The starting design is a helical minibinder of 80 residues, modelled against its target, secondary thiamine-phosphate synthase enzyme.

Target: MQTEFTLQTAGQGLYEFTRDVARWVQGDGLLTLFVRHTSCSLLIQENADPEVQTDLRNYFARLVPPTTDPSMRYLTHTYEGPDDMPAHIKAAMMPVSLSIPVQGGQMVLGTWQGIYLFEHRDAPHQRRVAAHLA

Starting design: SPEETARRVQGDPRFREILREIARLVAEGLSRDEIMARIRGRIKEMAAGEKEYGFSILQQVKSAIWKLKKARAERLAAAQ

Co-folded model of the target and the binder:
């Protein structure tokens, strides 16, 4: 069973789509989610305390600054904007896919877990996430 | 819509009872896992197998626990 989720992002940050996925899953199996982009990532992360998302956003913005930062002068791919190569780097550090067991039509997520797309670009984007339940 | 569902939850008297219980348990110093364990059955009964309603209840319960525990932590820090 396959589908694709389309998410609208409004810049660097985390975008929960747990509810969309929960509506789609049924039966029993293993859910694979796969983001079809090189400048965003998928995470299972806490969906209760908003400070967790704030701190994650700030941490990675500090860890991988724009190519205009002097510390990033060694990078050579700079002609797609100052956040493009940093977005590729962050995507290389984080999952491109998730595997989530499904039982009785429900994802086997812990109480505090949500499904997030982590957008690494500053501009708004439309992001596609493939889903396969088998 | 999610907004309509959230308003429906907020108007449900059973939700007010859950919030009052959360406030008591936070004041007693229980962890969020202990609080959730205490109220999980009420959440299930209120949801009655309705997926969207259940999701909205849980979402708002988690937010309430966070707000109350943060407020308590700030009060305790100010008192020191």
């Amino acid at each position: 069973m396959q589908t694709e989720f389309t998410l609208q992002t409004a810049g660097q940050g985390l975008y929960e789509f747990t509810r969309d996925v929960a509506r789609w899953v049924q039966g029993d199996g293993l859910l694979t989610l796969f983001v079809r982009h090189t400048s965003c990532s998928l995470l299972i992360q806490e969906n209760a305390d908003p400070e967790v998302q704030t701190d994650l956003r700030n941490y990675f913005a500090r860890l991988v600054p724009p190519t205009t930062d002097p510390s990033m002068r060694y990078l050579t791919h700079t002609y797609e904007g100052p956040d493009d190569m940093p977005a590729h780097i962050k995507a290389a550090m984080m999952p491109v896919s998730l595997s989530i067991p499904v039982q009785g039509g429900q994802m086997v997520l812990g109480t505090w877990q949500g499904i997030y797309l982590f957008e690494h670009r500053d501009a708004p984007h439309q992001r596609r996430v493939a889903a396969h339940l088998a | 819509s999610p907004e309509e569902t959230a308003r429906r939850v907020q108007g449900d008297p059973r939700f007010r009872e859950i919030l009052r219980e959360i406030a008591r348990l936070v004041a007693e110093g229980l962890s969020r896992d202990e609080i959730m364990a205490r109220i999980r059955g009420r959440i299930k009964e209120m949801a009655a197998g309705e997926k969207e309603y259940g999701f909205s209840i849980l979402q708002q319960v988690k937010s309430a626990i966070w707000k109350l525990k943060k407020a308590r932590a700030e009060r305790l820090a100010a008192a020191q």

The binder rests on its third and fourth helices. Helix 3 covers target loop residues T111 and W112 and reaches the acidic target E46 and D49. Helix 4 stretches from the target's helical arginines, R19 and R23, to target D49, P50 and E51. Residues belong to the binder unless marked as the target's. All structures and binding effects here come from computation rather than experiment.

Problem: M36 lies against target T111 and W112, and F55 against target T18 and R19. Does M36L with F55E improve affinity?

Solution: No, predicted affinity drops, and the start remains the working design. The variant cannot be placed reliably. Both mutations may cost packing, but their effects cannot be separated.

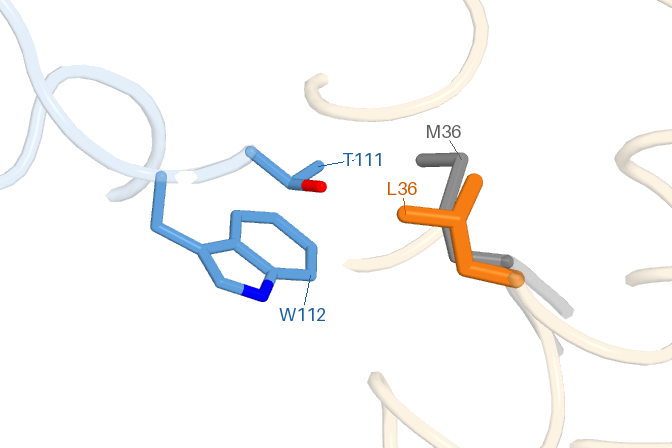
M36L beside target T111 and W112, with the old side chain gray, the new one orange and target residues blue. Only one of the repeated predictions is pictured each time, with dashes for its possible hydrogen bonds; the text goes by what most predictions agree on, which may be fewer bonds.

Problem: W66, on helix 4, covers target D49, P50 and E51, hydrogen bonding to the last. Would W66R make the binder better?

Solution: Probably not; it looks worse, and its modelled position is uncertain. Arginine complements the nearby acids, but perhaps cannot replace a broad ring against proline.

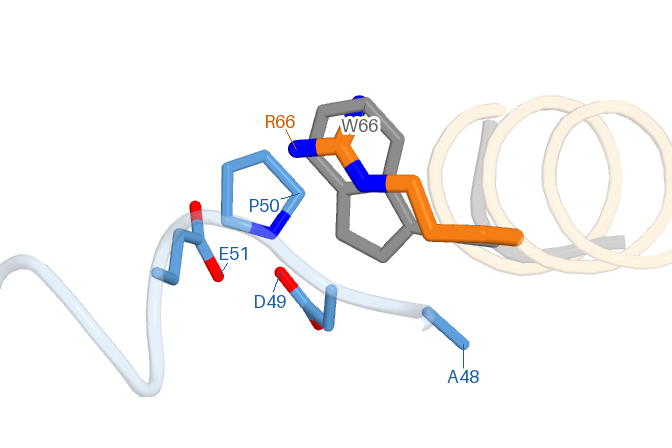
W66R with target A48, D49, P50 and E51.

Problem: On helix 3, R32 forms salt bridges with target E46 and D49 and leans on target W112, to which D33 hydrogen bonds. Is R32W with D33W worth synthesizing for tighter binding?

Solution: No, it is predicted to bind worse. No dependable pose emerges, though trading two charged side chains for bulky rings plausibly sacrifices polar contacts and crowds the site.

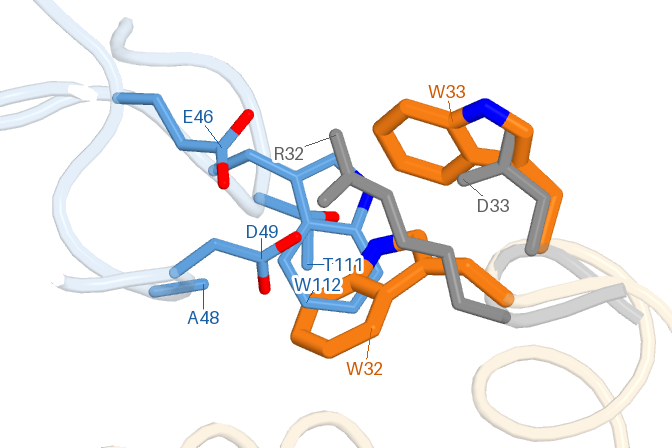
R32W and D33W laid onto the earlier design's pose, near target E46, D49 and W112.

Problem: F55 rests on target T18 and R19, while A73, farther along helix 4, has no stable contact. Does F55Y with A73R improve affinity?

Solution: Yes, predicted affinity improves, and both mutations enter the working design. The contacts do not explain why. Y55 has no steady partner in this model and R73 only grazes target E51, while Q59 loses its hydrogen bond to target R19 and K70 its salt bridge to target E51. Neither mutation can be credited alone.

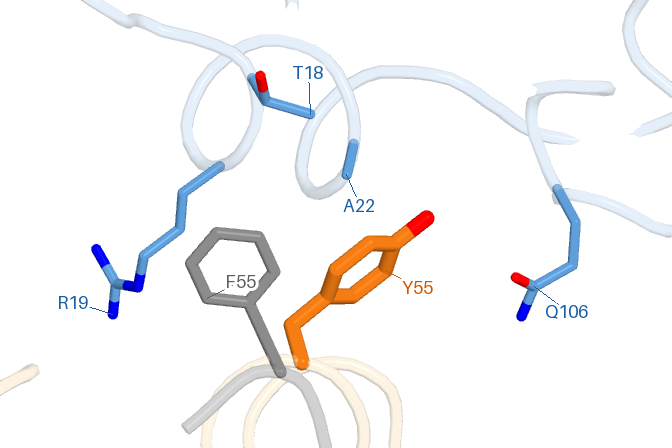
F55Y with target T18, R19, A22 and Q106.

Problem: I65 just brushes target W112, and W66 spans target D49, P50 and E51. Would I65F with W66Q make the binder better?

Solution: Probably not; the prediction is worse. F65 settles against target W112, and Q66 touches target D49 and P50 but loses target E51. K62 gains packing with target N47, and K69 replaces R32 as the salt bridge partner of target D49. Losing the tryptophan may outweigh the gains, though either mutation could be responsible.

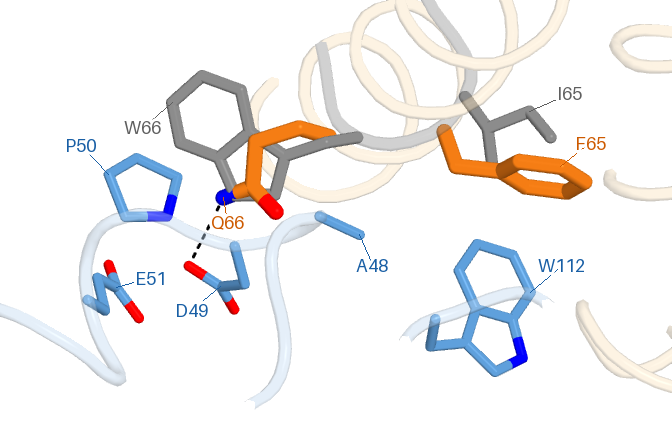
I65F and W66Q with target D49, P50, E51 and W112.

Problem: R32 pairs with target E46 and D49. K62, on helix 4, hydrogen bonds to target N47 and the backbone of target T111, and lies against target W112. Is R32P with K62S worth making?

Solution: No, it is expected to bind far worse, and has no trustworthy pose. Proline removes a charge and may distort helix 3, while serine is probably too short to reach lysine's partners.

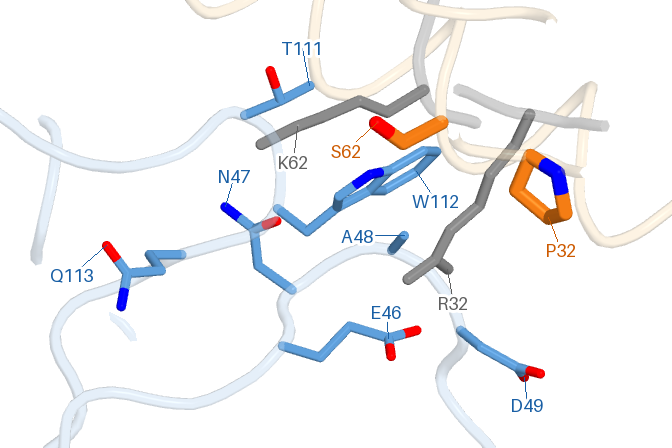
R32P and K62S with target E46, N47, D49, T111 and W112.

Problem: S56, on helix 4, makes no lasting contact with the target. Does S56D improve affinity?

Solution: Yes, computed affinity improves, and D56 joins the working design. It sits against target R19 and forms a salt bridge, so charge pairing is the likely benefit. Elsewhere, W66 gains contact with target A48 and shifts its hydrogen bond from target E51 to target D49, which loses its bridge to R32.

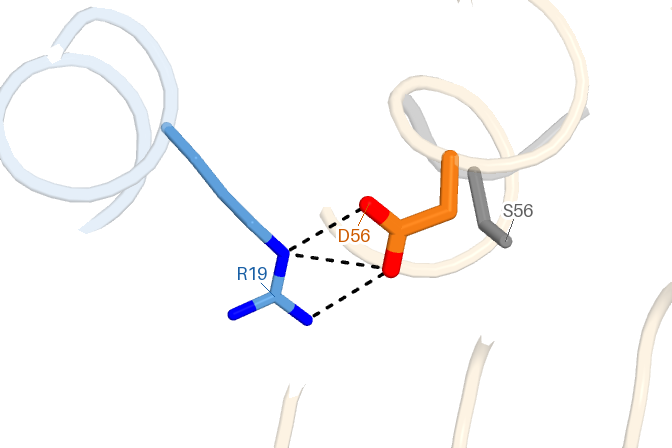
S56D beside target R19.

Problem: P2, on helix 1, touches target R19, and K51, on helix 4, hydrogen bonds to the backbone of target A22, V25 and G105. Would P2Y with K51L make the binder better?

Solution: Probably not; it looks far worse. Y2 finds no stable partner, and L51 only rests against target Q106. Leucine's side chain cannot donate hydrogen bonds to backbone carbonyls, a likely cost, although P2Y may contribute too.

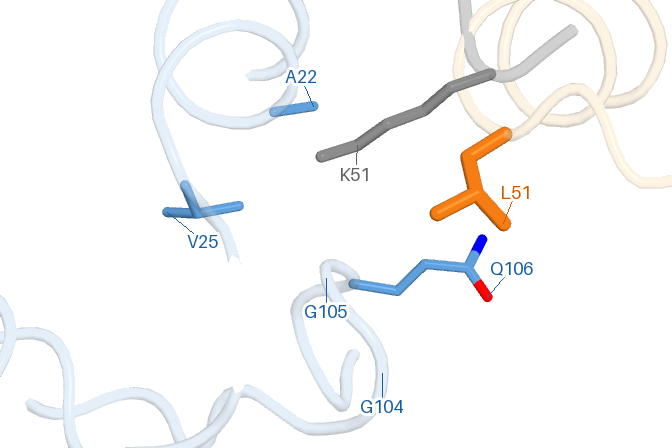
K51L with target A22, V25, G105 and Q106.

Problem: E52, on helix 4, forms a salt bridge with target R19 and lies along target R23. Is E52V worth synthesizing?

Solution: Yes, likely so: predicted binding improves, and the working design takes V52. Valine keeps the contact with target R23 and gives up the bridge. With D56 already pairing with target R19, a second acid may be dispensable, and valine costs less to remove from water.

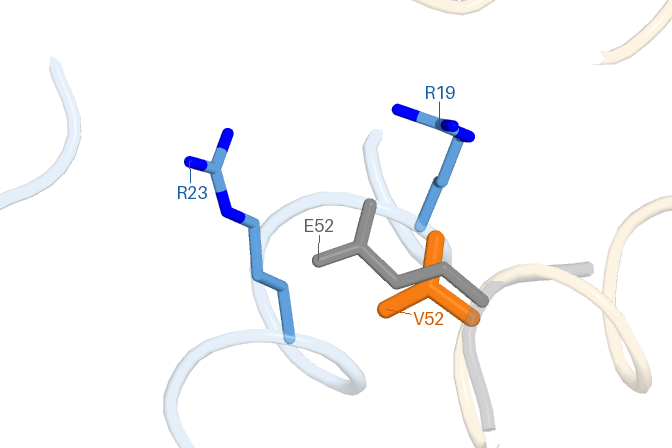
E52V with target R19 and R23.

Problem: K62 hydrogen bonds to target N47 and the target T111 backbone, and nestles against target A48 and W112. Does K62Q improve affinity?

Solution: No, predicted affinity drops sharply. Glutamine keeps the packing and backbone bond but loses target N47, while P2 slips off target R19. The missing hydrogen bond probably matters, as may lysine's charge beside an acidic loop.

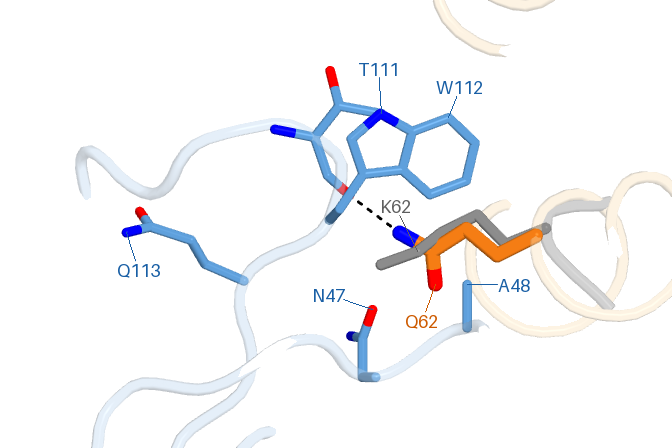
K62Q with target N47, A48, T111 and W112.

Problem: D56 lies against target R19 in a salt bridge. Would D56P make the binder better?

Solution: Probably not; it looks far worse, with no reliable placement. Proline cannot pair with arginine and, lacking a backbone NH, likely disrupts helix 4.

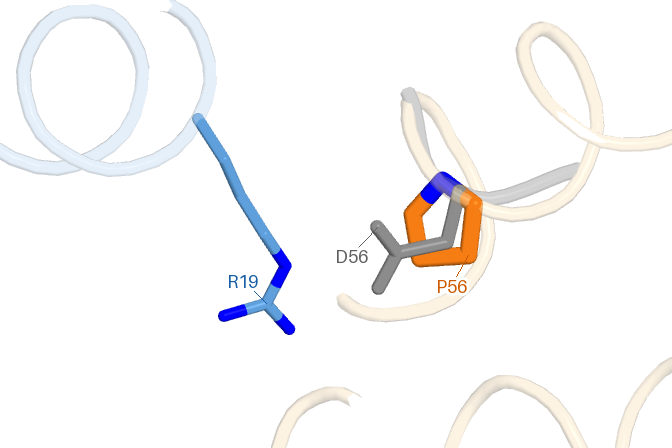
D56P laid onto the earlier design's pose, beside target R19.

Problem: W66 now covers target D49 and P50, hydrogen bonding to the former. Is W66Y worth making for tighter binding?

Solution: Probably not; predicted binding is about the same, so W66 stays. Tyrosine covers target D49, P50 and E51 and hydrogen bonds to the last, while R32 regains its bridge to target D49. Another aromatic hydrogen bond donor seems to do the same job.

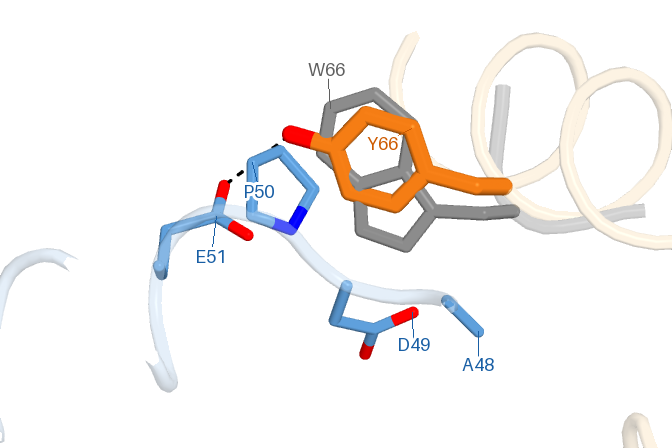
W66Y with target A48, D49, P50 and E51.

Problem: In the current working design, Y55 hydrogen bonds to target E16 and rests on target T18 and R19. Does Y55Q improve affinity?

Solution: No, modelled affinity falls steeply. Glutamine loses those contacts and merely skims target A22. The ring probably supplies both a packing surface and the reach to bring a hydroxyl to target E16.

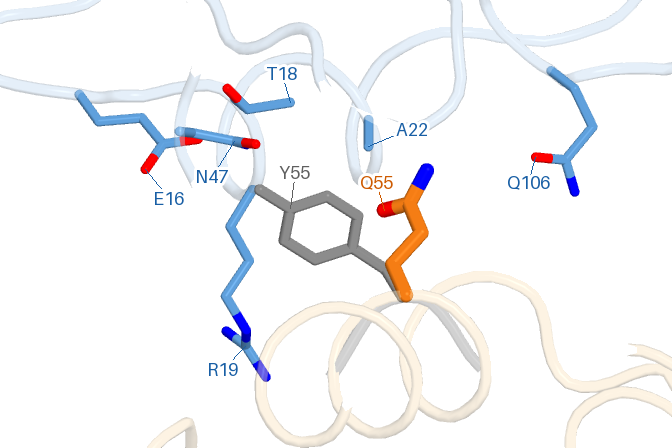
Y55Q with target E16, T18, R19 and A22.

Problem: E28, on helix 2, has no consistent target contact. Would E28A make the binder better?

Solution: Probably not; it looks about unchanged, and E28 stays. Alanine finds no partner either, as expected away from the interface.

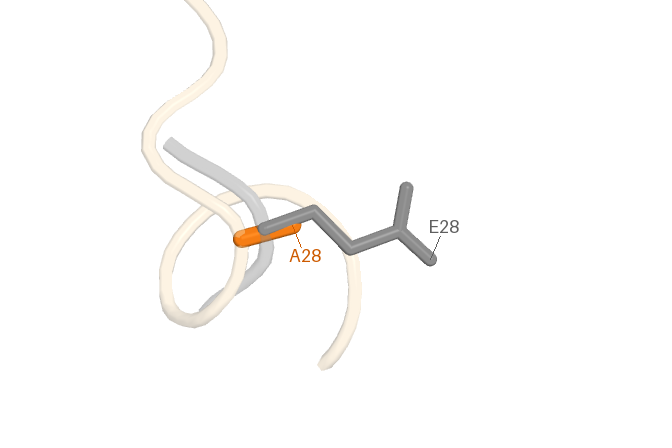
E28A, with no target residue close enough to draw.

Problem: K62 links target N47 to the target T111 backbone, alongside target A48 and W112. Is K62Y worth synthesizing?

Solution: No, it is predicted to bind far worse. Tyrosine touches all four residues and keeps the backbone bond, but loses the hydrogen bond to target N47. P2 and T5 also let go of target R19. As with glutamine, packing apparently cannot replace lysine's charged tip.

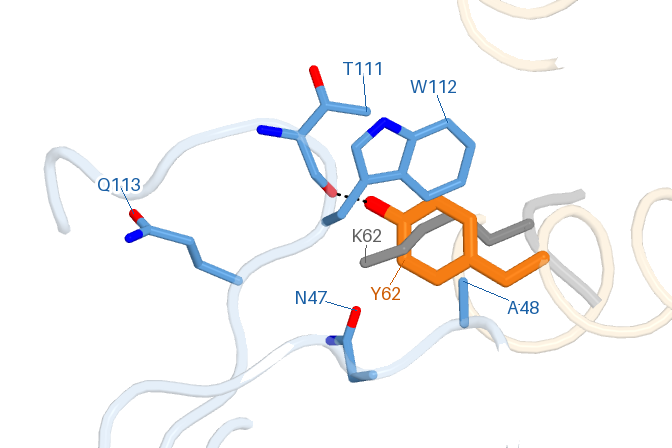
K62Y with target N47, A48, T111 and W112.

Problem: R32 forms a salt bridge with target E46 and leans on target W112. Does R32M improve affinity?

Solution: No, computed affinity drops a long way. Methionine preserves the contact with target W112, which points to the lost salt bridge as the cause.

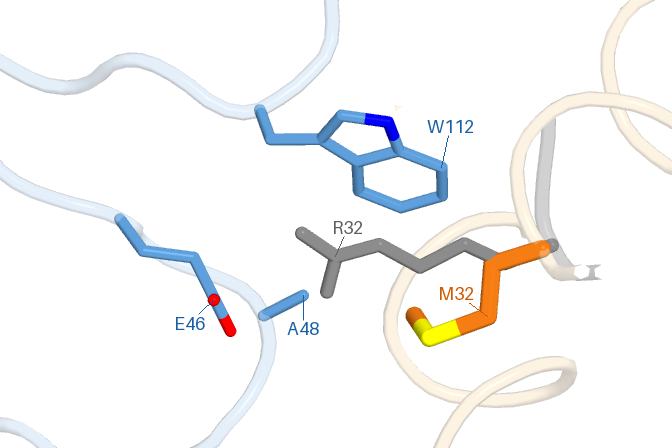
R32M with target E46, A48 and W112.

Problem: W66 hydrogen bonds to target D49 and lies over it and target P50. Would W66E make the binder better?

Solution: Probably not; the prediction is far worse. Glutamate touches target A48 and D49, placing two negative charges together. Contact with target P50 disappears, as does P2's with target R19. Repulsion likely compounds the loss of the ring.

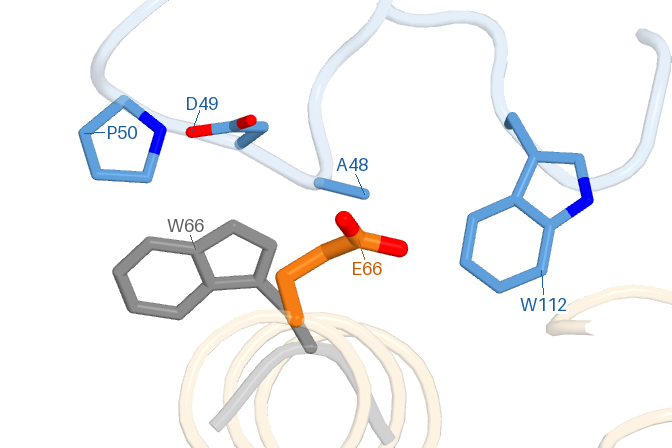
W66E with target A48, D49, P50 and W112.

The best design overall carries E52V, F55Y, S56D and A73R. It is predicted to bind far better than the start, with a confidently modelled interface.

Final design: SPEETARRVQGDPRFREILREIARLVAEGLSRDEIMARIRGRIKEMAAGEKVYGYDILQQVKSAIWKLKKARRERLAAAQ

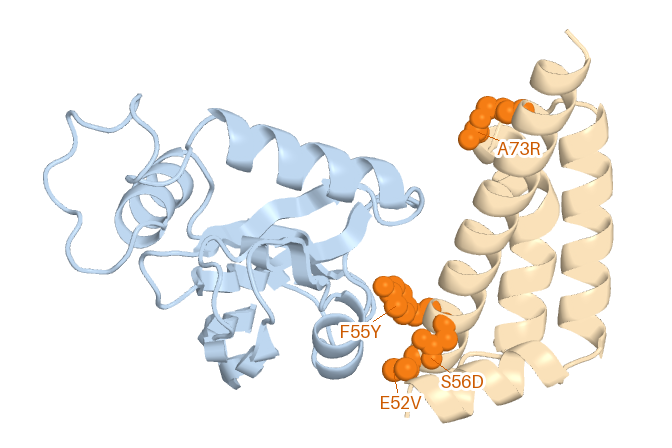
The final complex, with the target pale blue, the binder pale orange and side chains that differ from the start as orange spheres.

Around the target's acidic patch and its W112, the predictions favor long, positive side chains: R32 to pair with target E46, and K62 to link target N47 and T111. Position 66 suits an aromatic hydrogen bond donor, tryptophan or tyrosine, over target D49 and P50. D33, M36 and R40 also contact the target T111 and W112 loop, though none is tested alone.

Around target R19, they favor an acid at 56, a compact valine at 52 against target R23, and tyrosine at 55 reaching target E16. K51's backbone hydrogen bonds look worth keeping, on the evidence of a paired mutation. The predictions discourage prolines within the binding helices, an acid at 66 beside target D49, and neutral replacements for R32 or K62, even when the packing survives.